Client: The target is a DNA transformation protein from Gammaproteobacteria, possibly one domain of it: MLHSLNEVDFTERVLQLIPGADRVQLRRMFGGVGLFEHNAMFAIAVNDQLYLKADATTRTEFERRGLERFHYDTNDQSLTLDFYHAPAEVFRHNRDMALWVNRARAAAFRGKTNAANH

The starting binder is a nanobody, numbered sequentially along its chain: QVQLQESGGGLEQPGGSLRLSCATSGVTPSRYSLGWYRQAPGKQRELVATFTRFGPPNYADFVEGRFTISRDNAKNTVYLQMNGLRPEDTAVYYCHAFRLNLEELKILMYWGQGTQVTVSS

Computed backbone of the complex, before any changes:
Amino acid sequence: MLHSLNEVDFTERVLQLIPGADRVQLRRMFGGVGLFEHNAMFAIAVNDQLYLKADATTRTEFERRGLERFHYDTNDQSLTLDFYHAPAEVFRHNRDMALWVNRARAAAFRGKTNAANH
Amino acid sequence: QVQLQESGGGLEQPGGSLRLSCATSGVTPSRYSLGWYRQAPGKQRELVATFTRFGPPNYADFVEGRFTISRDNAKNTVYLQMNGLRPEDTAVYYCHAFRLNLEELKILMYWGQGTQVTVSS
Repeated sequence: MLHSLNEVDFTERVLQLIPGADRVQLRRMFGGVGLFEHNAMFAIAVNDQLYLKADATTRTEFERRGLERFHYDTNDQSLTLDFYHAPAEVFRHNRDMALWVNRARAAAFRGKTNAANH
Repeated sequence: QVQLQESGGGLEQPGGSLRLSCATSGVTPSRYSLGWYRQAPGKQRELVATFTRFGPPNYADFVEGRFTISRDNAKNTVYLQMNGLRPEDTAVYYCHAFRLNLEELKILMYWGQGTQVTVSS
């Protein structure tokens, strides 16, 4: 099945800008592409937007900037995930992409560690 | 088979210039993004400059207009012109090829062996 040129181009741009993209695994998730590291999803690329994993430690950073939470709605389900729209500066400054992606990686890792503690 | 071979590194004075070259084979510009990364001792490998498929090249913030990426398709060679060199530019510089295959959900990354750039203090 052929992918949209817009989807390929956007996902490529994200991967070119994030540090350590060689460690990323891709999966189809939520109508787009989920970005995983060590089996933990830290980002979603969907509809030409990037969403980043948050948790109790980092959520305020997104909310303070008015960044919207990711919602996934289908005919059969409505799902709210702890992922937020990336701030626009991540596409303008390599330093900002690194900051926000590494924050998302840490949140994803904390979630994996908490699940594994049972 | 993608092969990347860097050359042109060396020792320079602050404010000096170097031109790095990357001989490429097995890459098609319509399918691969080519670029340069660097790794200084004790640091993670970081983007320096990359071609994009649709638009101007992308440069890291620290480049500050001092470096220029270019390509000669007749010679299958990518260049990094480095001007205004600073001691903090000291690093191993790597040629990099990247392809995303979303149909197979694969990220394909290829690296050269690197060329050392040293800028004296």

Where do they meet?

Consultant: The site spans the target helix carrying Asp9, Glu12, Leu15 and Gln16, and nearby strands carrying Leu26 and Val33. The binder's CDR3 loop lies over greasy side chains, while CDR1 and CDR2 face polar ones. All structures and outcomes here are model predictions, and experiments might disagree. Each variant builds on, and is compared with, the best design so far.

Client: What does Phe51Tyr do in the binder's CDR2?

Consultant: Phe51 only grazes target Gln16. The mutation is predicted to be harmless but is not kept. Tyrosine finds no steady partner, so its hydroxyl probably adds nothing.

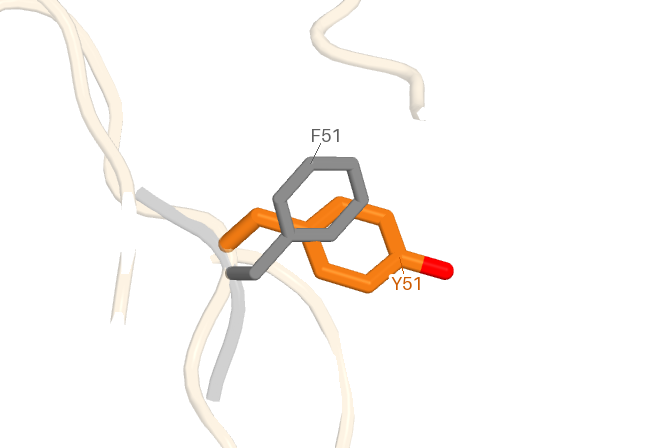
Phe51Tyr, with the old side chain gray and the new one orange; target residues, blue in close-ups, are too distant to appear here. Dashes in these pictures mark polar contacts in a single prediction; the discussion ignores those that don't recur across predictions.

Client: And Ser33Ala with Leu100Ile?

Consultant: Ser33 in CDR1 hydrogen-bonds to target Gln16, and Leu100 in CDR3 rests on target Thr11, Glu12 and Leu15. The pair is computed to be favorable, and both carry forward. Alanine hardly reaches Gln16, but isoleucine trades Leu15 for Val8 and adds a backbone hydrogen bond to Glu12. It may fit the helix better, though this variant cannot divide the credit.

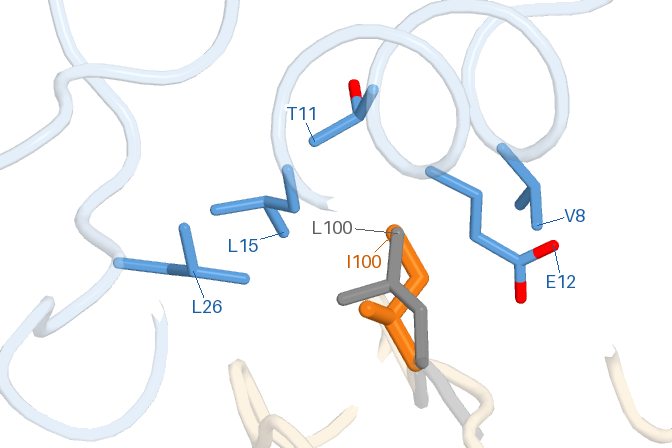
Leu100Ile beside target Val8, Thr11, Glu12, Leu15 and Leu26.

Client: What about Asn58Gln and Leu105Phe?

Consultant: Asn58 in CDR2 brushes target Leu17, while Leu105 in CDR3 covers target Leu26, Arg27 and Arg28. This variant scores below the best design so far. Glutamine makes only glancing contacts and phenylalanine keeps the same partners, leaving the drop unexplained.

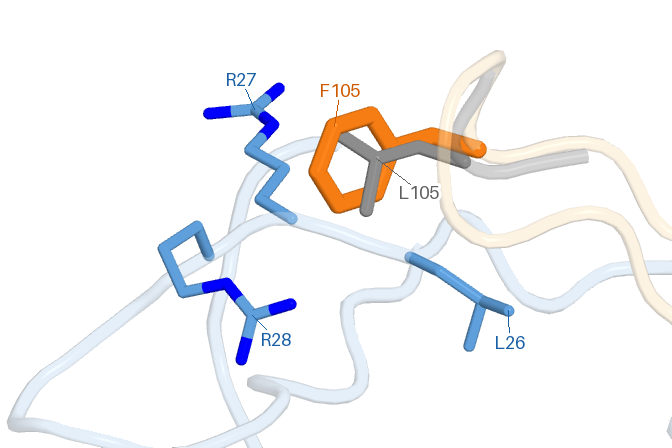
Leu105Phe beside target Leu26, Arg27 and Arg28.

Client: Arg99Leu, in CDR3?

Consultant: Arg99 has just a faint contact with target Glu12. Replacing it is predicted to be harmful. Leucine holds no steady contact; perhaps the positive charge helps near this acidic patch, or arginine supports the loop's shape.

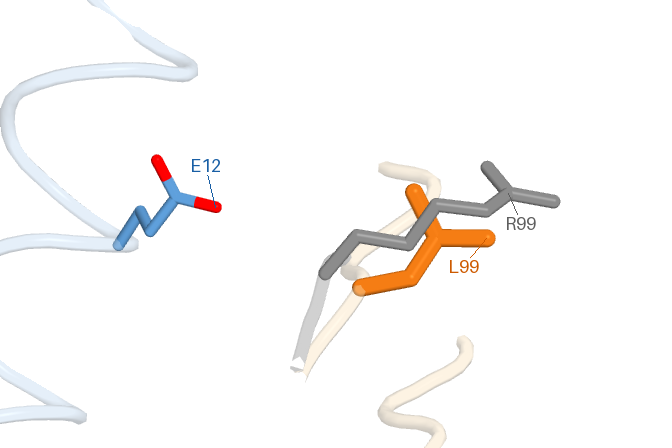
Arg99Leu near target Glu12.

Client: How does Arg53Lys fare?

Consultant: Arg53 in CDR2 forms salt bridges with target Asp9 and Glu12. Lysine is predicted to be tolerated, without a gain, so arginine stays. The Asp9 bridge survives, suggesting that one charge pair can suffice.

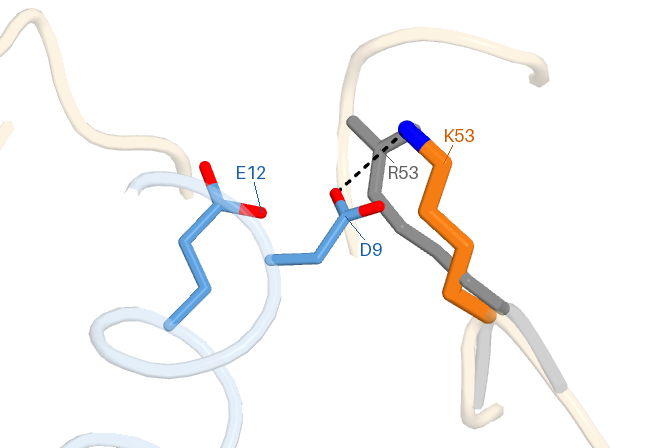
Arg53Lys beside target Asp9 and Glu12.

Client: And Met109Val?

Consultant: Met109 in CDR3 leans on target Ala21 and Asp22. The variant comes out behind in the prediction. Valine merely skims Asp22 and is probably too short to span the gap.

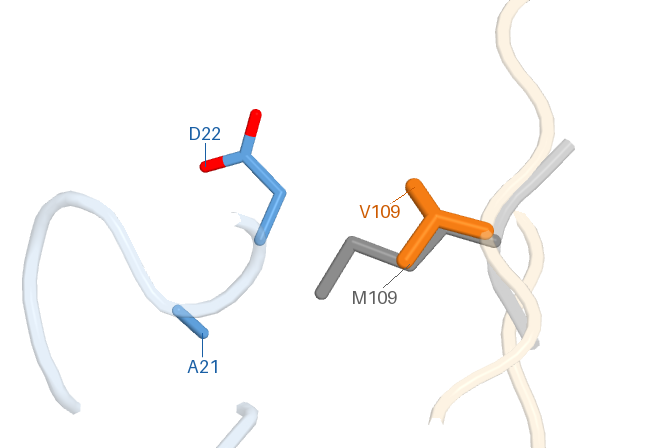
Met109Val near target Ala21 and Asp22.

Client: Suppose Ala33Ser is combined with Phe51Tyr?

Consultant: Ala33 grazes target Gln16, to which Phe51 now makes a backbone hydrogen bond. Together they are computed to be neutral and are not kept. Both new residues touch Gln16 only lightly. Since restoring serine appears to cost little, Ile100 probably supplied the earlier gain.

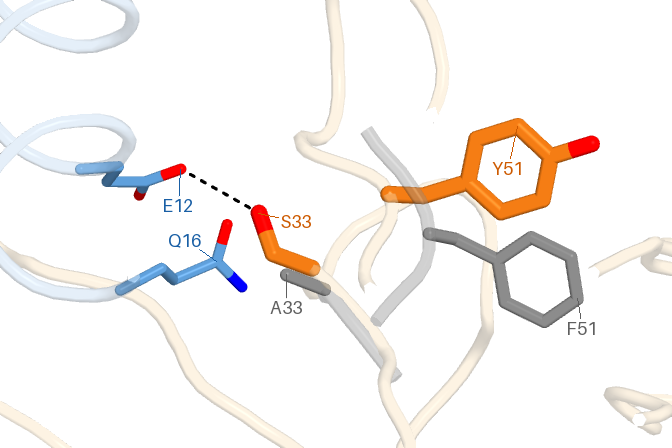
Ala33Ser and Phe51Tyr near target Glu12 and Gln16.

Client: Phe51Ser with Phe54Tyr?

Consultant: Phe51 has that backbone bond to target Gln16, and Phe54, also in CDR2, lies against target Asp9. The variant scores level with the best design so far, which stays. Serine barely reaches Gln16, while tyrosine keeps Asp9 and adds target Leu5. Position 51 seems not to need a ring.

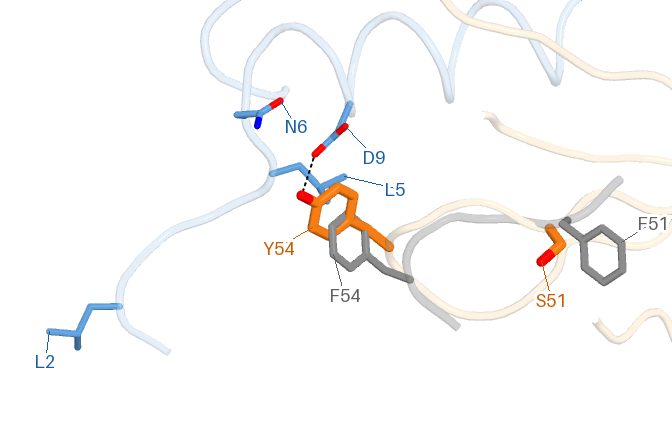
Phe51Ser and Phe54Tyr, with target Leu2, Leu5, Asn6 and Asp9.

Client: What happens with Arg53Ile?

Consultant: Arg53 pairs with target Asp9 and Glu12. The mutation is predicted to be severely damaging, and no reliable binding pose emerges. Given that lysine is tolerated, these acids likely need a long, positively charged partner.

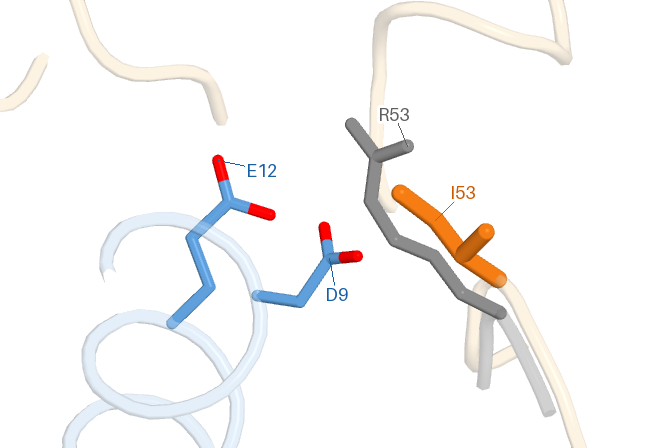
Arg53Ile laid onto the earlier design's pose, with target Asp9 and Glu12.

Client: Arg99Leu together with Leu102Trp?

Consultant: Arg99 brushes target Glu12, and Leu102 in CDR3 nestles against target Glu7, Val8 and Val33. This combination is computed to be unfavorable. Leu99 again lacks a steady partner, while tryptophan touches target His3, Val8, Thr11 and Val33. Arg99Leu alone already hurts, so tryptophan's effect is unclear.

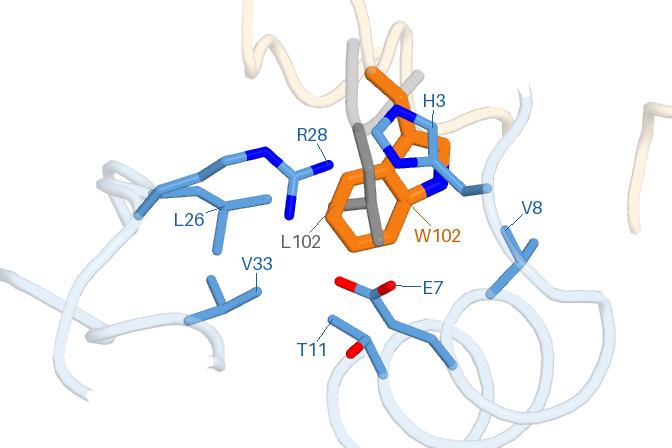
Leu102Trp among target His3, Glu7, Val8, Thr11 and Val33.

Client: And Phe54Ser with Leu105Met?

Consultant: Phe54 rests on target Asp9, and Leu105 on target Leu26, Arg27 and Arg28. The pair comes out ahead in the prediction, and both are kept. Serine has no steady contact here; methionine exchanges Arg28 for target Val33. A flexible chain may suit the strands, or removing a greasy ring beside an acid may help.

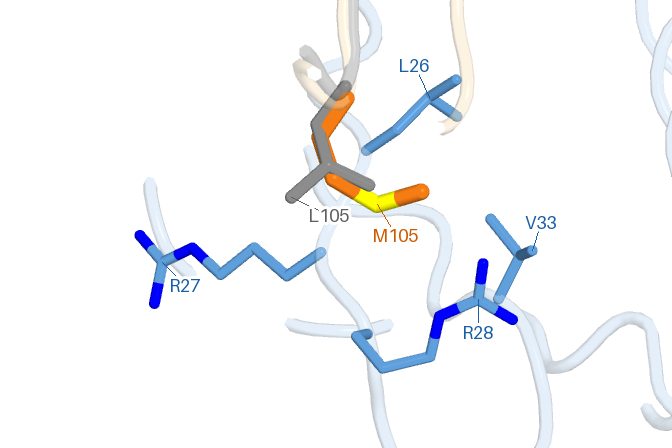
Leu105Met beside target Leu26, Arg27, Arg28 and Val33.

Client: What about Phe98Leu?

Consultant: Phe98 in CDR3 sits on target Glu12, Leu15 and Gln16. Leucine is predicted to be helpful and carries forward. It keeps Glu12 and Leu15, while binder Ala33 and Leu34 engage Gln16 and framework Leu47 meets target Leu17. The smaller side chain may let these neighbors settle closer, although binder Arg53 loses its Asp9 bridge.

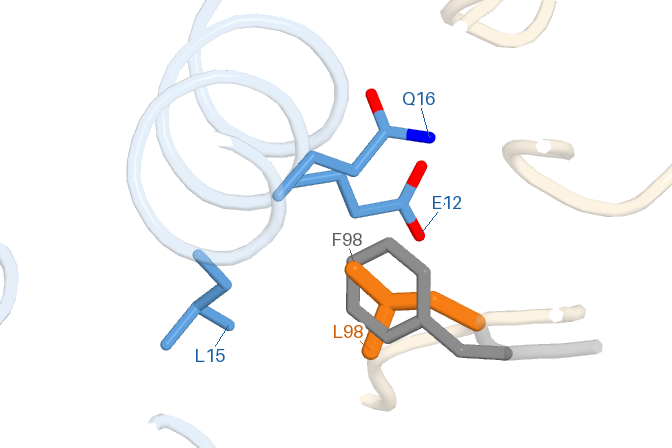
Phe98Leu beside target Glu12, Leu15 and Gln16.

Client: Leu98Lys and Lys106Leu, both in CDR3?

Consultant: Leu98 contacts target Glu12 and Leu15, whereas Lys106 skims target Leu26. The variant scores far below the best design so far, with no trustworthy pose. Burying a charge against Leu15 is a plausible cause, but neither mutation is tested alone.

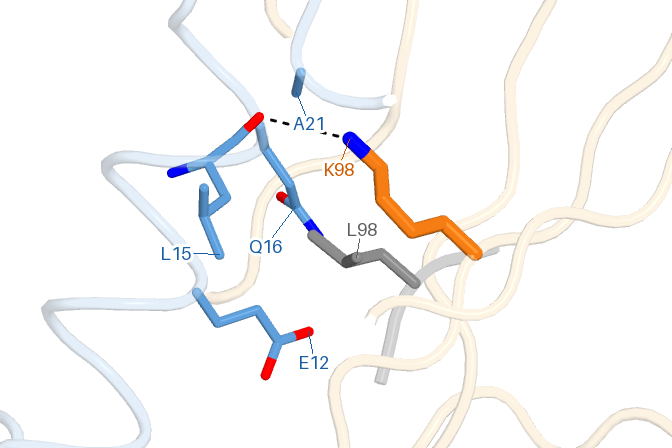
Leu98Lys with target Glu12, Leu15, Gln16 and Ala21.

Client: How about Leu34Trp and Thr52Val?

Consultant: Leu34 in CDR1 bonds to target Gln16 through its backbone, and Thr52 in CDR2 touches target Arg13. The pair is predicted to be harmless but is not adopted. Tryptophan preserves the bond, plausibly because it involves only the backbone. Valine adds contacts with target Asp9 and Glu12, with no net benefit.

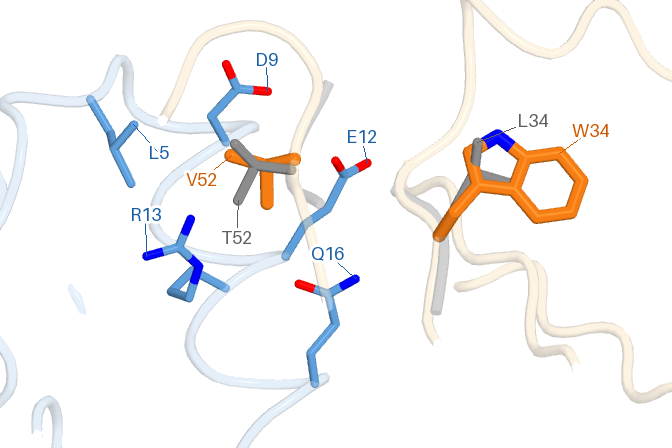
Leu34Trp and Thr52Val, with target Asp9, Glu12, Arg13 and Gln16.

Client: Leu102Pro with Ile107Arg?

Consultant: Leu102 contacts target His3, Glu7, Val8 and Val33, while Ile107 in CDR3 covers target Leu15, Val24 and Leu26. These mutations are computed to be unfavorable. Proline has only a backbone bond to target Arg28. Arginine keeps Leu15 and hydrogen-bonds to the target backbone at Ala21, Asp22 and Val24. The new bonds apparently cannot repay the lost hydrophobic packing.

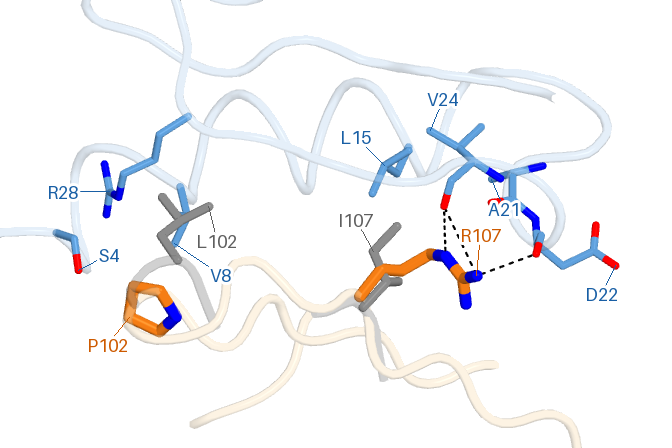
Leu102Pro and Ile107Arg, with target Val8, Leu15, Ala21, Asp22, Val24 and Arg28.

Client: And Leu102Arg with Ile107Phe?

Consultant: They start from those same two patches, around target Val8 and Leu15. The prediction puts this variant behind. Phenylalanine retains isoleucine's partners and adds target Asp22, but arginine keeps only Val8, plus a backbone bond to target Arg28. Lost packing at 102 is the likelier cause, though it is not isolated.

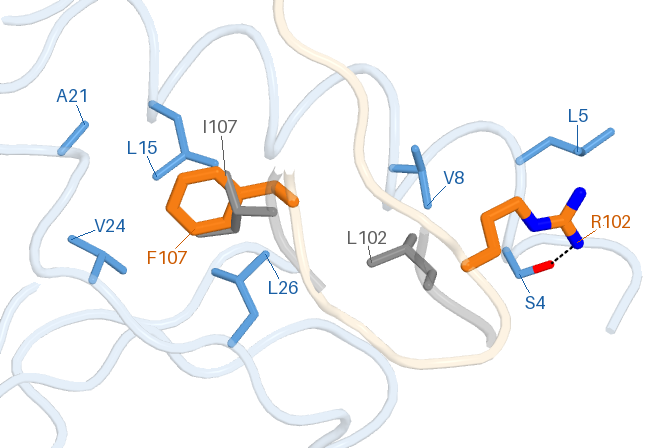
Leu102Arg and Ile107Phe, with target Val8, Leu15, Val24 and Leu26.

Client: What do Gly35Ala and Leu102Phe do?

Consultant: Gly35 in CDR1 grazes target Gln16, and Leu102 lies among target His3, Glu7, Val8 and Val33. The pair is predicted to be damaging. Alanine still grazes Gln16 and phenylalanine loses Glu7, while binder Phe51 loses its Gln16 bond and Ile100 its Val8 contact. Added bulk at either position may shift the neighbors.

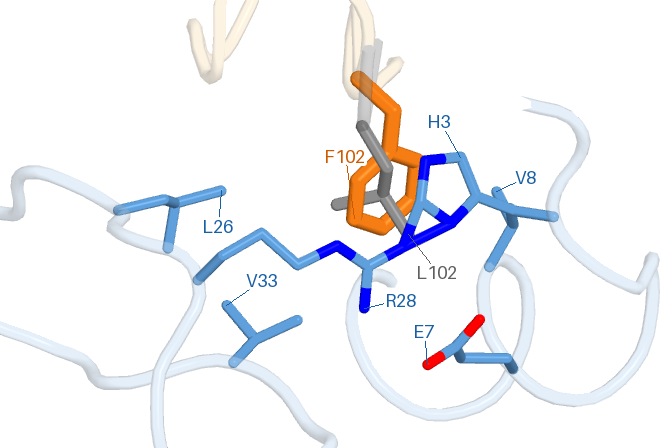
Leu102Phe among target His3, Glu7, Val8 and Val33.

Client: Which design is best overall?

Consultant: The one carrying Ser33Ala, Phe54Ser, Phe98Leu, Leu100Ile and Leu105Met. It scores far above the start, with a confidently predicted interface: QVQLQESGGGLEQPGGSLRLSCATSGVTPSRYALGWYRQAPGKQRELVATFTRSGPPNYADFVEGRFTISRDNAKNTVYLQMNGLRPEDTAVYYCHALRINLEEMKILMYWGQGTQVTVSS

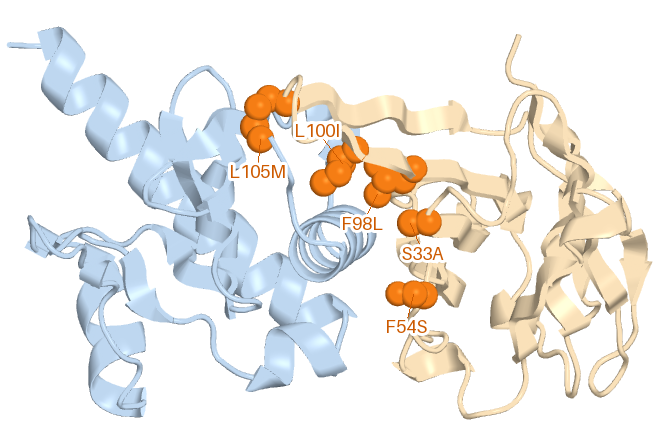
The final complex, with the target pale blue, the binder pale orange and the changed side chains as orange spheres.

Client: So what does this target want from a binder?

Consultant: The predictions favor medium-sized, nonaromatic hydrophobic side chains along CDR3: Leu98 on target Leu15, Ile100 and Leu102 around target Val8, Met105 and Ile107 over target Leu26, and a long Met109 reaching target Ala21. They also favor arginine or lysine at binder position 53, facing target Asp9 and Glu12, and keeping binder Arg99.

In the final model, binder Leu34, Tyr37 and Phe51 hydrogen-bond with target Gln16, binder Ser54 bonds to target Asp9, and framework Asp61 pairs with target Arg95. Binder position 51 appears permissive.

The predictions argue against removing the charge at 53 or 99 and against shortening 109. Less certainly, since those mutations come in pairs, they discourage charges at 98, 102 or 107 and replacing Leu102 at all.